Substitutions in a nanobody against S-ribosylhomocysteine lyase

The target is S-ribosylhomocysteine lyase from a Candidatus Bathyarchaeota archaeon.

Target sequence: MQLESFSLDHTKIKAPYVRLSKRVAVPGSSYEISTFDFRLRTPNTELLTPKVTHSLEHLFAVALRAEFEEHQRDLQVLDVSPMGCRTGYYLTVLNPAGALPLSRATEAVRAMLPEALEIRELPGARLEMCGAYREHDFEQAREEIVRLTREEIVSLEKPPLLG

Starting nanobody, numbered sequentially along the chain: QVQLQESGGGVVGPGGSLRLACAFSGRDSRIVFRAWFRQTPGEERDFVAAISEDGDLTSYGDFVEGRFTITRDNAKNTVNLQMNFLKPEDTADYYCAAIVLVRGGDIYTYWGQGTQVTVSS

Structure prediction before any mutation:
Amino acid sequence: MQLESFSLDHTKIKAPYVRLSKRVAVPGSSYEISTFDFRLRTPNTELLTPKVTHSLEHLFAVALRAEFEEHQRDLQVLDVSPMGCRTGYYLTVLNPAGALPLSRATEAVRAMLPEALEIRELPGARLEMCGAYREHDFEQAREEIVRLTREEIVSLEKPPLLG
Amino acid sequence: QVQLQESGGGVVGPGGSLRLACAFSGRDSRIVFRAWFRQTPGEERDFVAAISEDGDLTSYGDFVEGRFTITRDNAKNTVNLQMNFLKPEDTADYYCAAIVLVRGGDIYTYWGQGTQVTVSS
């Protein structure tokens, strides 16, 4: 079995985009866990700084959850985690089987961005809520979101693959 | 490592009730569902019920037909299964489970040791 990220041809992928990375059925239930790749920067060319990466992680976690809670109560954001390369985030969602096609996930990502700009204080940055309190750059994170709101975020249905 | 310990199994007559409890020892922040399964000899495990870690989402196997209720107690780190209107076909070993989200979007399951429920005909 090959790790899905190792099969991507990173030299042909242009950000920003959302793609489906994986779906896994929750055994016996009507739910599945869907993992999406939200890429902000083109791989192997431009990186987010660690501070901006950490700030965006918190902003996206709040904004994406708010977007789903407002529009679909049977979906839950389980995790928002940065990629090791600092070009994007894995978005992991618990959803009813078939309820979250890639196009809908991409629409939610687009919709959460202006909502994230309305956040006045960086969520979870207090010592009791974040172990890396000093590892934030709220102002640059907001500027990254502004940039993303001005770009077309593509729903990448057929990512380029190696071989 | 999380360990799961079931209790509350036993023998009951048709139409009776039992309450199963599952105590979790240890912590794993990656748990996303807590669940009950059941198994009869020679068969695969059947899904009985699940509850999301925040308690907001529940799911039940079709055979439950509204007779069972899954709940959890966050303070005691337990998950419970109230079983009402029990039938002989509910006789099985009942297993507590925790469904864990791991990196890359995969899941795996912690399993308990099981507790026997017998509904005498």

All structures and outcomes here are computed by a structural model, and however plausible, none has been verified by measurement.

Is binding impaired by F33M in the starting nanobody?

Prediction: Not at all; it is greatly enhanced. In CDR1, methionine packs against target V26, Y31 and L94, just as phenylalanine does. Its flexible chain may fit this hydrophobic patch better than a rigid ring, even though binder D54 and L57 lose contacts with target Q76, and binder I107 with target P27. This design becomes the template, the best so far, on which further substitutions are made and judged.

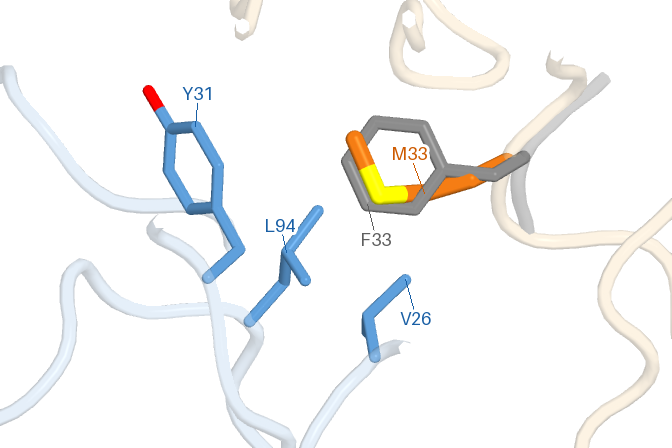
F33M beside target V26, Y31 and L94, with the old side chain gray, the new one orange and target residues blue. Dashes in these pictures mark polar contacts in a single prediction; some don't hold up in repeat predictions, and the text doesn't count them.

How is binding affected by S52R?

Prediction: Very negatively. This CDR2 serine only grazes target Q76 and L94, and with arginine the model cannot place the binder reliably. A long, charged side chain probably finds too little room here.

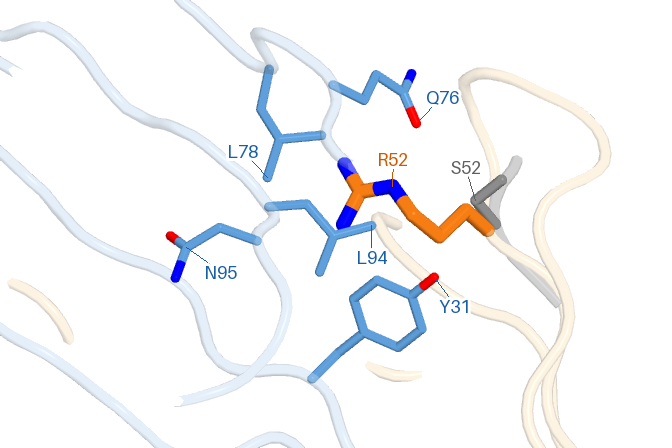
S52R laid onto the template's pose, near target Y31, Q76, L78, L94 and N95.

How would you characterise the impact of V32L/L101N/D106H on the bound state?

Prediction: It is strongly destabilised, and the binder adopts a different pose. In CDR1, packing on target L78 fades to a light touch. In CDR3, asparagine keeps none of leucine's hydrophobic contacts with target I33, L78 and T92, while histidine gives up the salt bridge to target K22. Any of these losses could contribute.

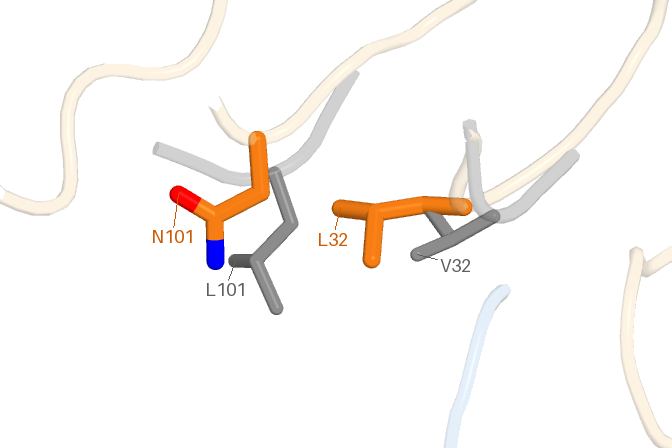
V32L and L101N, with the old binder laid onto the new pose and no target residue near enough to draw.

Does the V32I/M33F design outperform the template at binding?

Prediction: No, it underperforms badly. Isoleucine keeps target L78 and also reaches target I33. Phenylalanine restores the starting contacts, including the hydrogen bond from binder D54 to target Q76. Since F33M alone is so favorable, reversing it is the likely cause, and the extra contacts do not compensate.

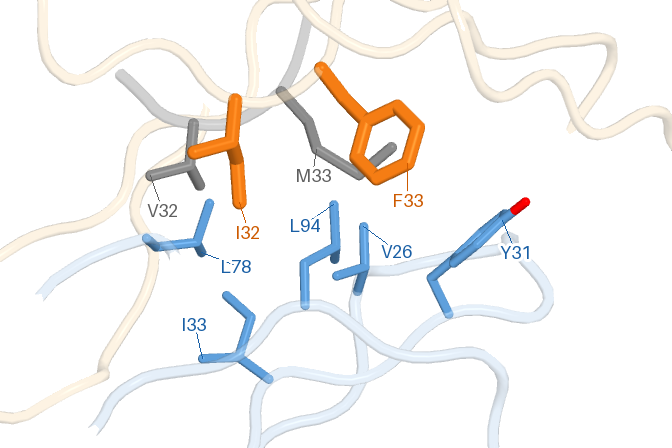
V32I/M33F among target V26, Y31, I33, L78 and L94.

What is the effect of V32L on binding?

Prediction: Negative, and strongly so. Valine packs on target L78, whereas leucine leaves the binder without a dependable pose. Both are hydrophobic, so shape may be the issue, as leucine branches farther from the backbone. This substitution could by itself account for the result of V32L/L101N/D106H.

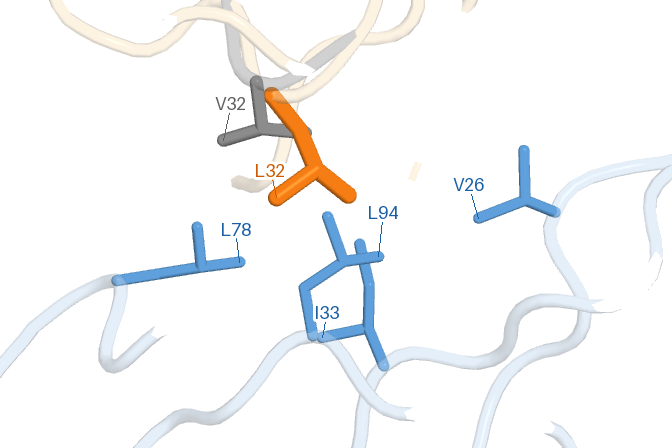
V32L laid onto the template's pose, near target V26, I33, L78 and L94.

Is binding impaired by V32I/D54N/T58I?

Prediction: No, it is roughly preserved. Isoleucine 32, branched near the backbone like valine, again packs on target I33 and L78. In CDR2, positions 54 and 58 only brush target Q76 and Y31 respectively, before and after, which may explain the tolerance. The template stays.

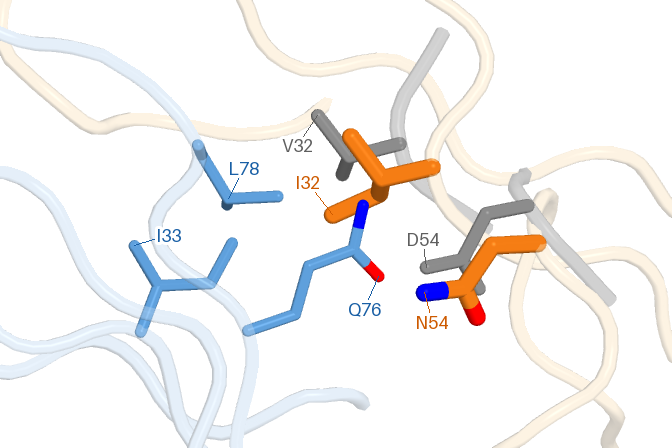
V32I and D54N beside target I33, Q76 and L78.

How is binding affected by S59V/I99L?

Prediction: Very negatively, with no reliable pose. In the template, S59 in CDR2 hydrogen-bonds to target S30, including its backbone, and packs on target Y31, while I99 in CDR3 packs on target V26. Valine has no hydroxyl for those bonds, a plausible cost, but the reshaping at 99 may also matter.

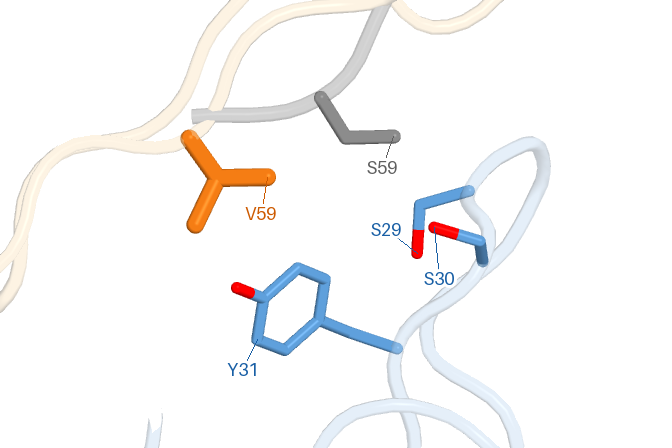
S59V beside target S29, S30 and Y31.

How would you characterise the impact of D54N/I107T on the bound state?

Prediction: It is destabilised. Asparagine 54 settles closer against target Q76, but in CDR3, isoleucine's packing on target V24 dwindles to threonine's faint contact with V24 and I33. A smaller, more polar side chain probably covers this hydrophobic strand surface poorly, though the substitution is not tested alone.

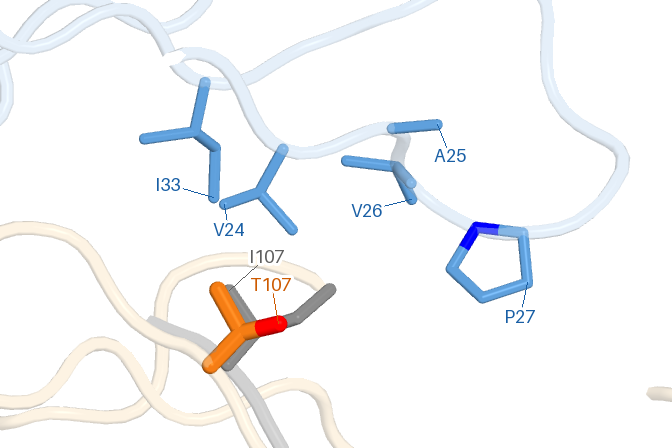
I107T near target V24, A25, V26, P27 and I33.

Does the S52T/D54N/R103I design outperform the template at binding?

Prediction: No, it underperforms. Threonine 52 packs on target Q76, which serine only grazes, and position 54 still just brushes that residue. In CDR3, R103 has no stable partner, and isoleucine merely skims target M1. These contacts do not explain the decline.

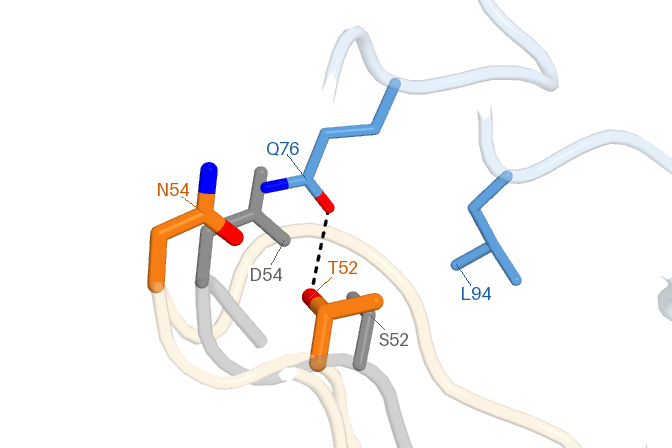
S52T and D54N near target Q76 and L94.

What is the effect of L57V on binding?

Prediction: Negative, by a wide margin. This CDR2 leucine packs on target Y31, D74 and L75. Valine keeps Y31 but trades the other two for Q76. Its branching next to the backbone may sit awkwardly against this part of the target.

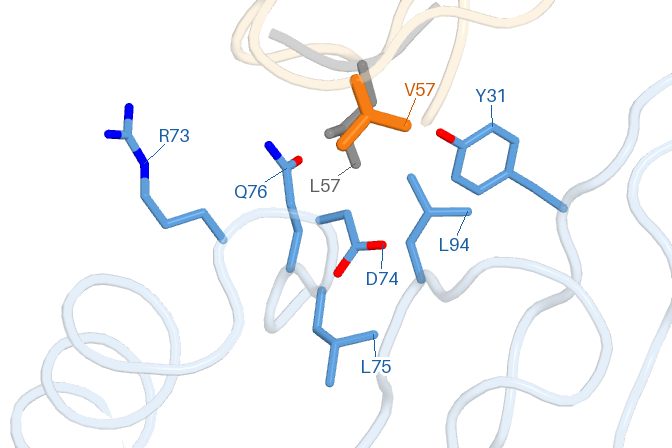
L57V among target Y31, R73, D74, L75, Q76 and L94.

Is binding impaired by D54N/L57F?

Prediction: Yes, severely, and the pose becomes uncertain. D54N alters only a slight contact with target Q76 and is tolerated in V32I/D54N/T58I. Suspicion therefore falls on phenylalanine, whose ring may not fit where leucine meets target Y31, D74 and L75.

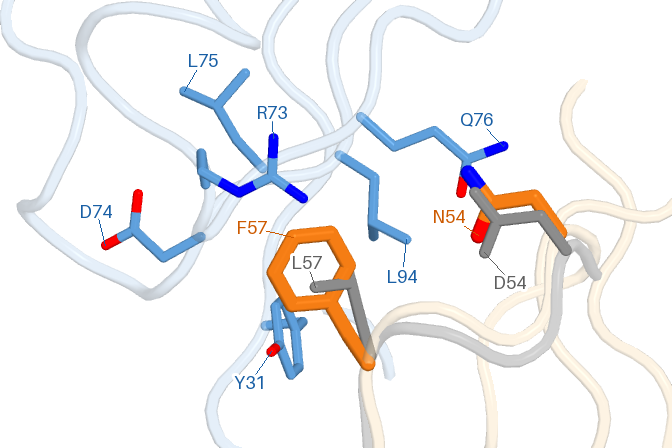
D54N/L57F laid onto the template's pose, near target Y31, R73, D74, L75, Q76 and L94.

How is binding affected by D106F?

Prediction: Negatively. Aspartate forms a salt bridge with target K22, while phenylalanine can only lie against the lysine. Binder I107 regains target P27, but the added packing apparently cannot replace the charge pair.

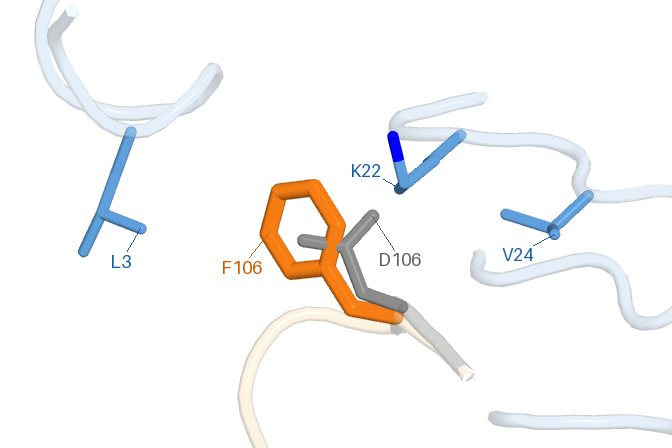
D106F near target L3, K22 and V24.

How would you characterise the impact of D54N/L57G/T58I on the bound state?

Prediction: It is stabilised. Glycine gives up leucine's packing and only grazes target Y31, while isoleucine 58 lightly touches target S30 and Y31. Meanwhile binder N54 packs on target Q76 and binder D56 gains target R73. Glycine's small size and flexibility may let CDR2 settle closer, which valine or phenylalanine might not allow, but its share is not isolated. All three substitutions enter the template.

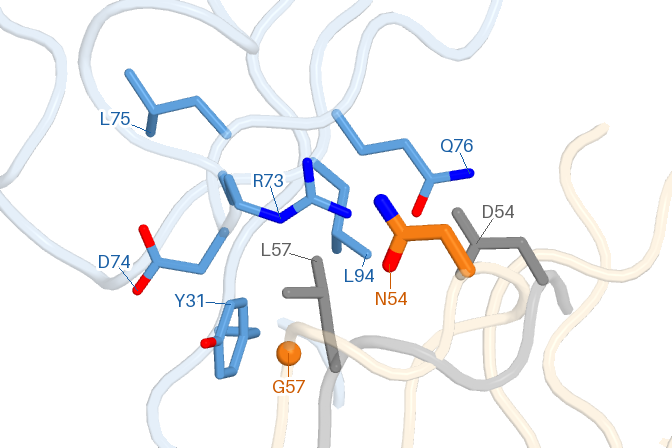
L57G and D54N near target Y31, R73, D74, L75, Q76 and L94.

Does the D28T/I99F design outperform the template at binding?

Prediction: Yes, it outperforms. Position 28 in CDR1 makes no lasting target contact in either form. Phenylalanine 99 keeps target V26 and adds P27, a proline that offers a good surface for an aromatic ring. Binder V32 also gains target I33 and L94, and binder N54 hydrogen-bonds to the backbone of target R73. The ring is the likelier contributor, though it is not tested separately. Both substitutions join the template.

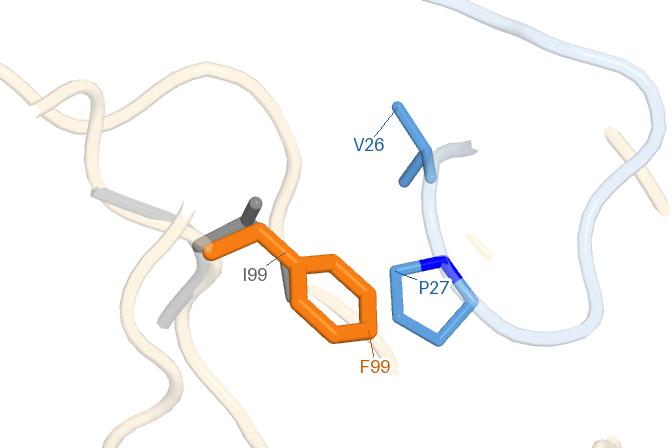
I99F beside target V26 and P27.

What is the effect of V32F/D56L on binding?

Prediction: Neutral. Phenylalanine 32 adds target V26 to valine's contacts with I33, L78 and L94, so bulk alone seems not to rule a residue out here. However, binder M33 loses target V26 and binder L101 loses target I33, while framework F37 gains target P27. Leucine 56 still packs on target R73 but loses aspartate's salt bridge to it and the contact with target D74. Gains and losses may cancel, and the template stays.

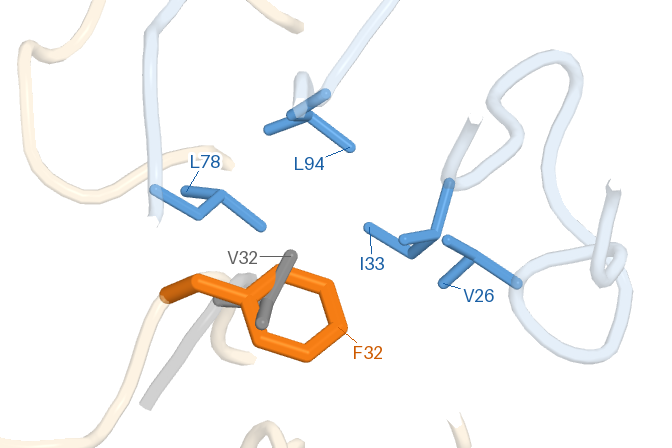
V32F among target V26, I33, L78 and L94.

The best design overall carries D28T/F33M/D54N/L57G/T58I/I99F. It is predicted to bind far better than the starting nanobody, with a confidently modelled interface.

Final sequence: QVQLQESGGGVVGPGGSLRLACAFSGRTSRIVMRAWFRQTPGEERDFVAAISENGDGISYGDFVEGRFTITRDNAKNTVNLQMNFLKPEDTADYYCAAFVLVRGGDIYTYWGQGTQVTVSS

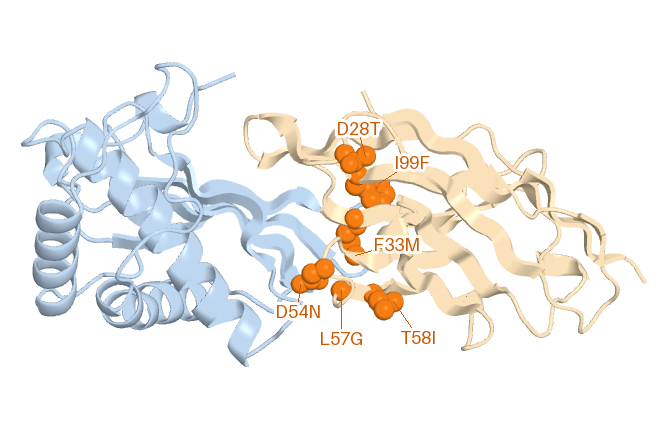
The final complex, with the target pale blue, the binder pale orange and side chains that differ from the start as orange spheres.

For this target, the predictions favor hydrophobic cover over its strands and the neighbouring loop. Binder M33 has the clearest support, lying on target V26, Y31 and L94. Binder V32 covers target I33, L78 and L94, and isoleucine or phenylalanine appears tolerable there alongside other substitutions. In CDR3, F99 meets target V26 and P27, L101 meets I33 and T92, and I107 meets V24, V26 and I33. Framework F47 rests on target G28 and S29.

Around this core, they favor matched polar partners: an acid at binder 106 for target K22, which also bonds to the backbone of binder G104, and serine at 59 for target S30. Binder N54 and D56 engage target R73, with glycine next to them at 57, although the need for a charge at 56 is unsettled.

The predictions argue against phenylalanine at binder positions 33 and 106, leucine at 32, arginine at 52 and valine at 57. On evidence from combined substitutions only, they also discourage phenylalanine at 57, loss of the hydroxyl at 59, and polar residues at 101 or 107.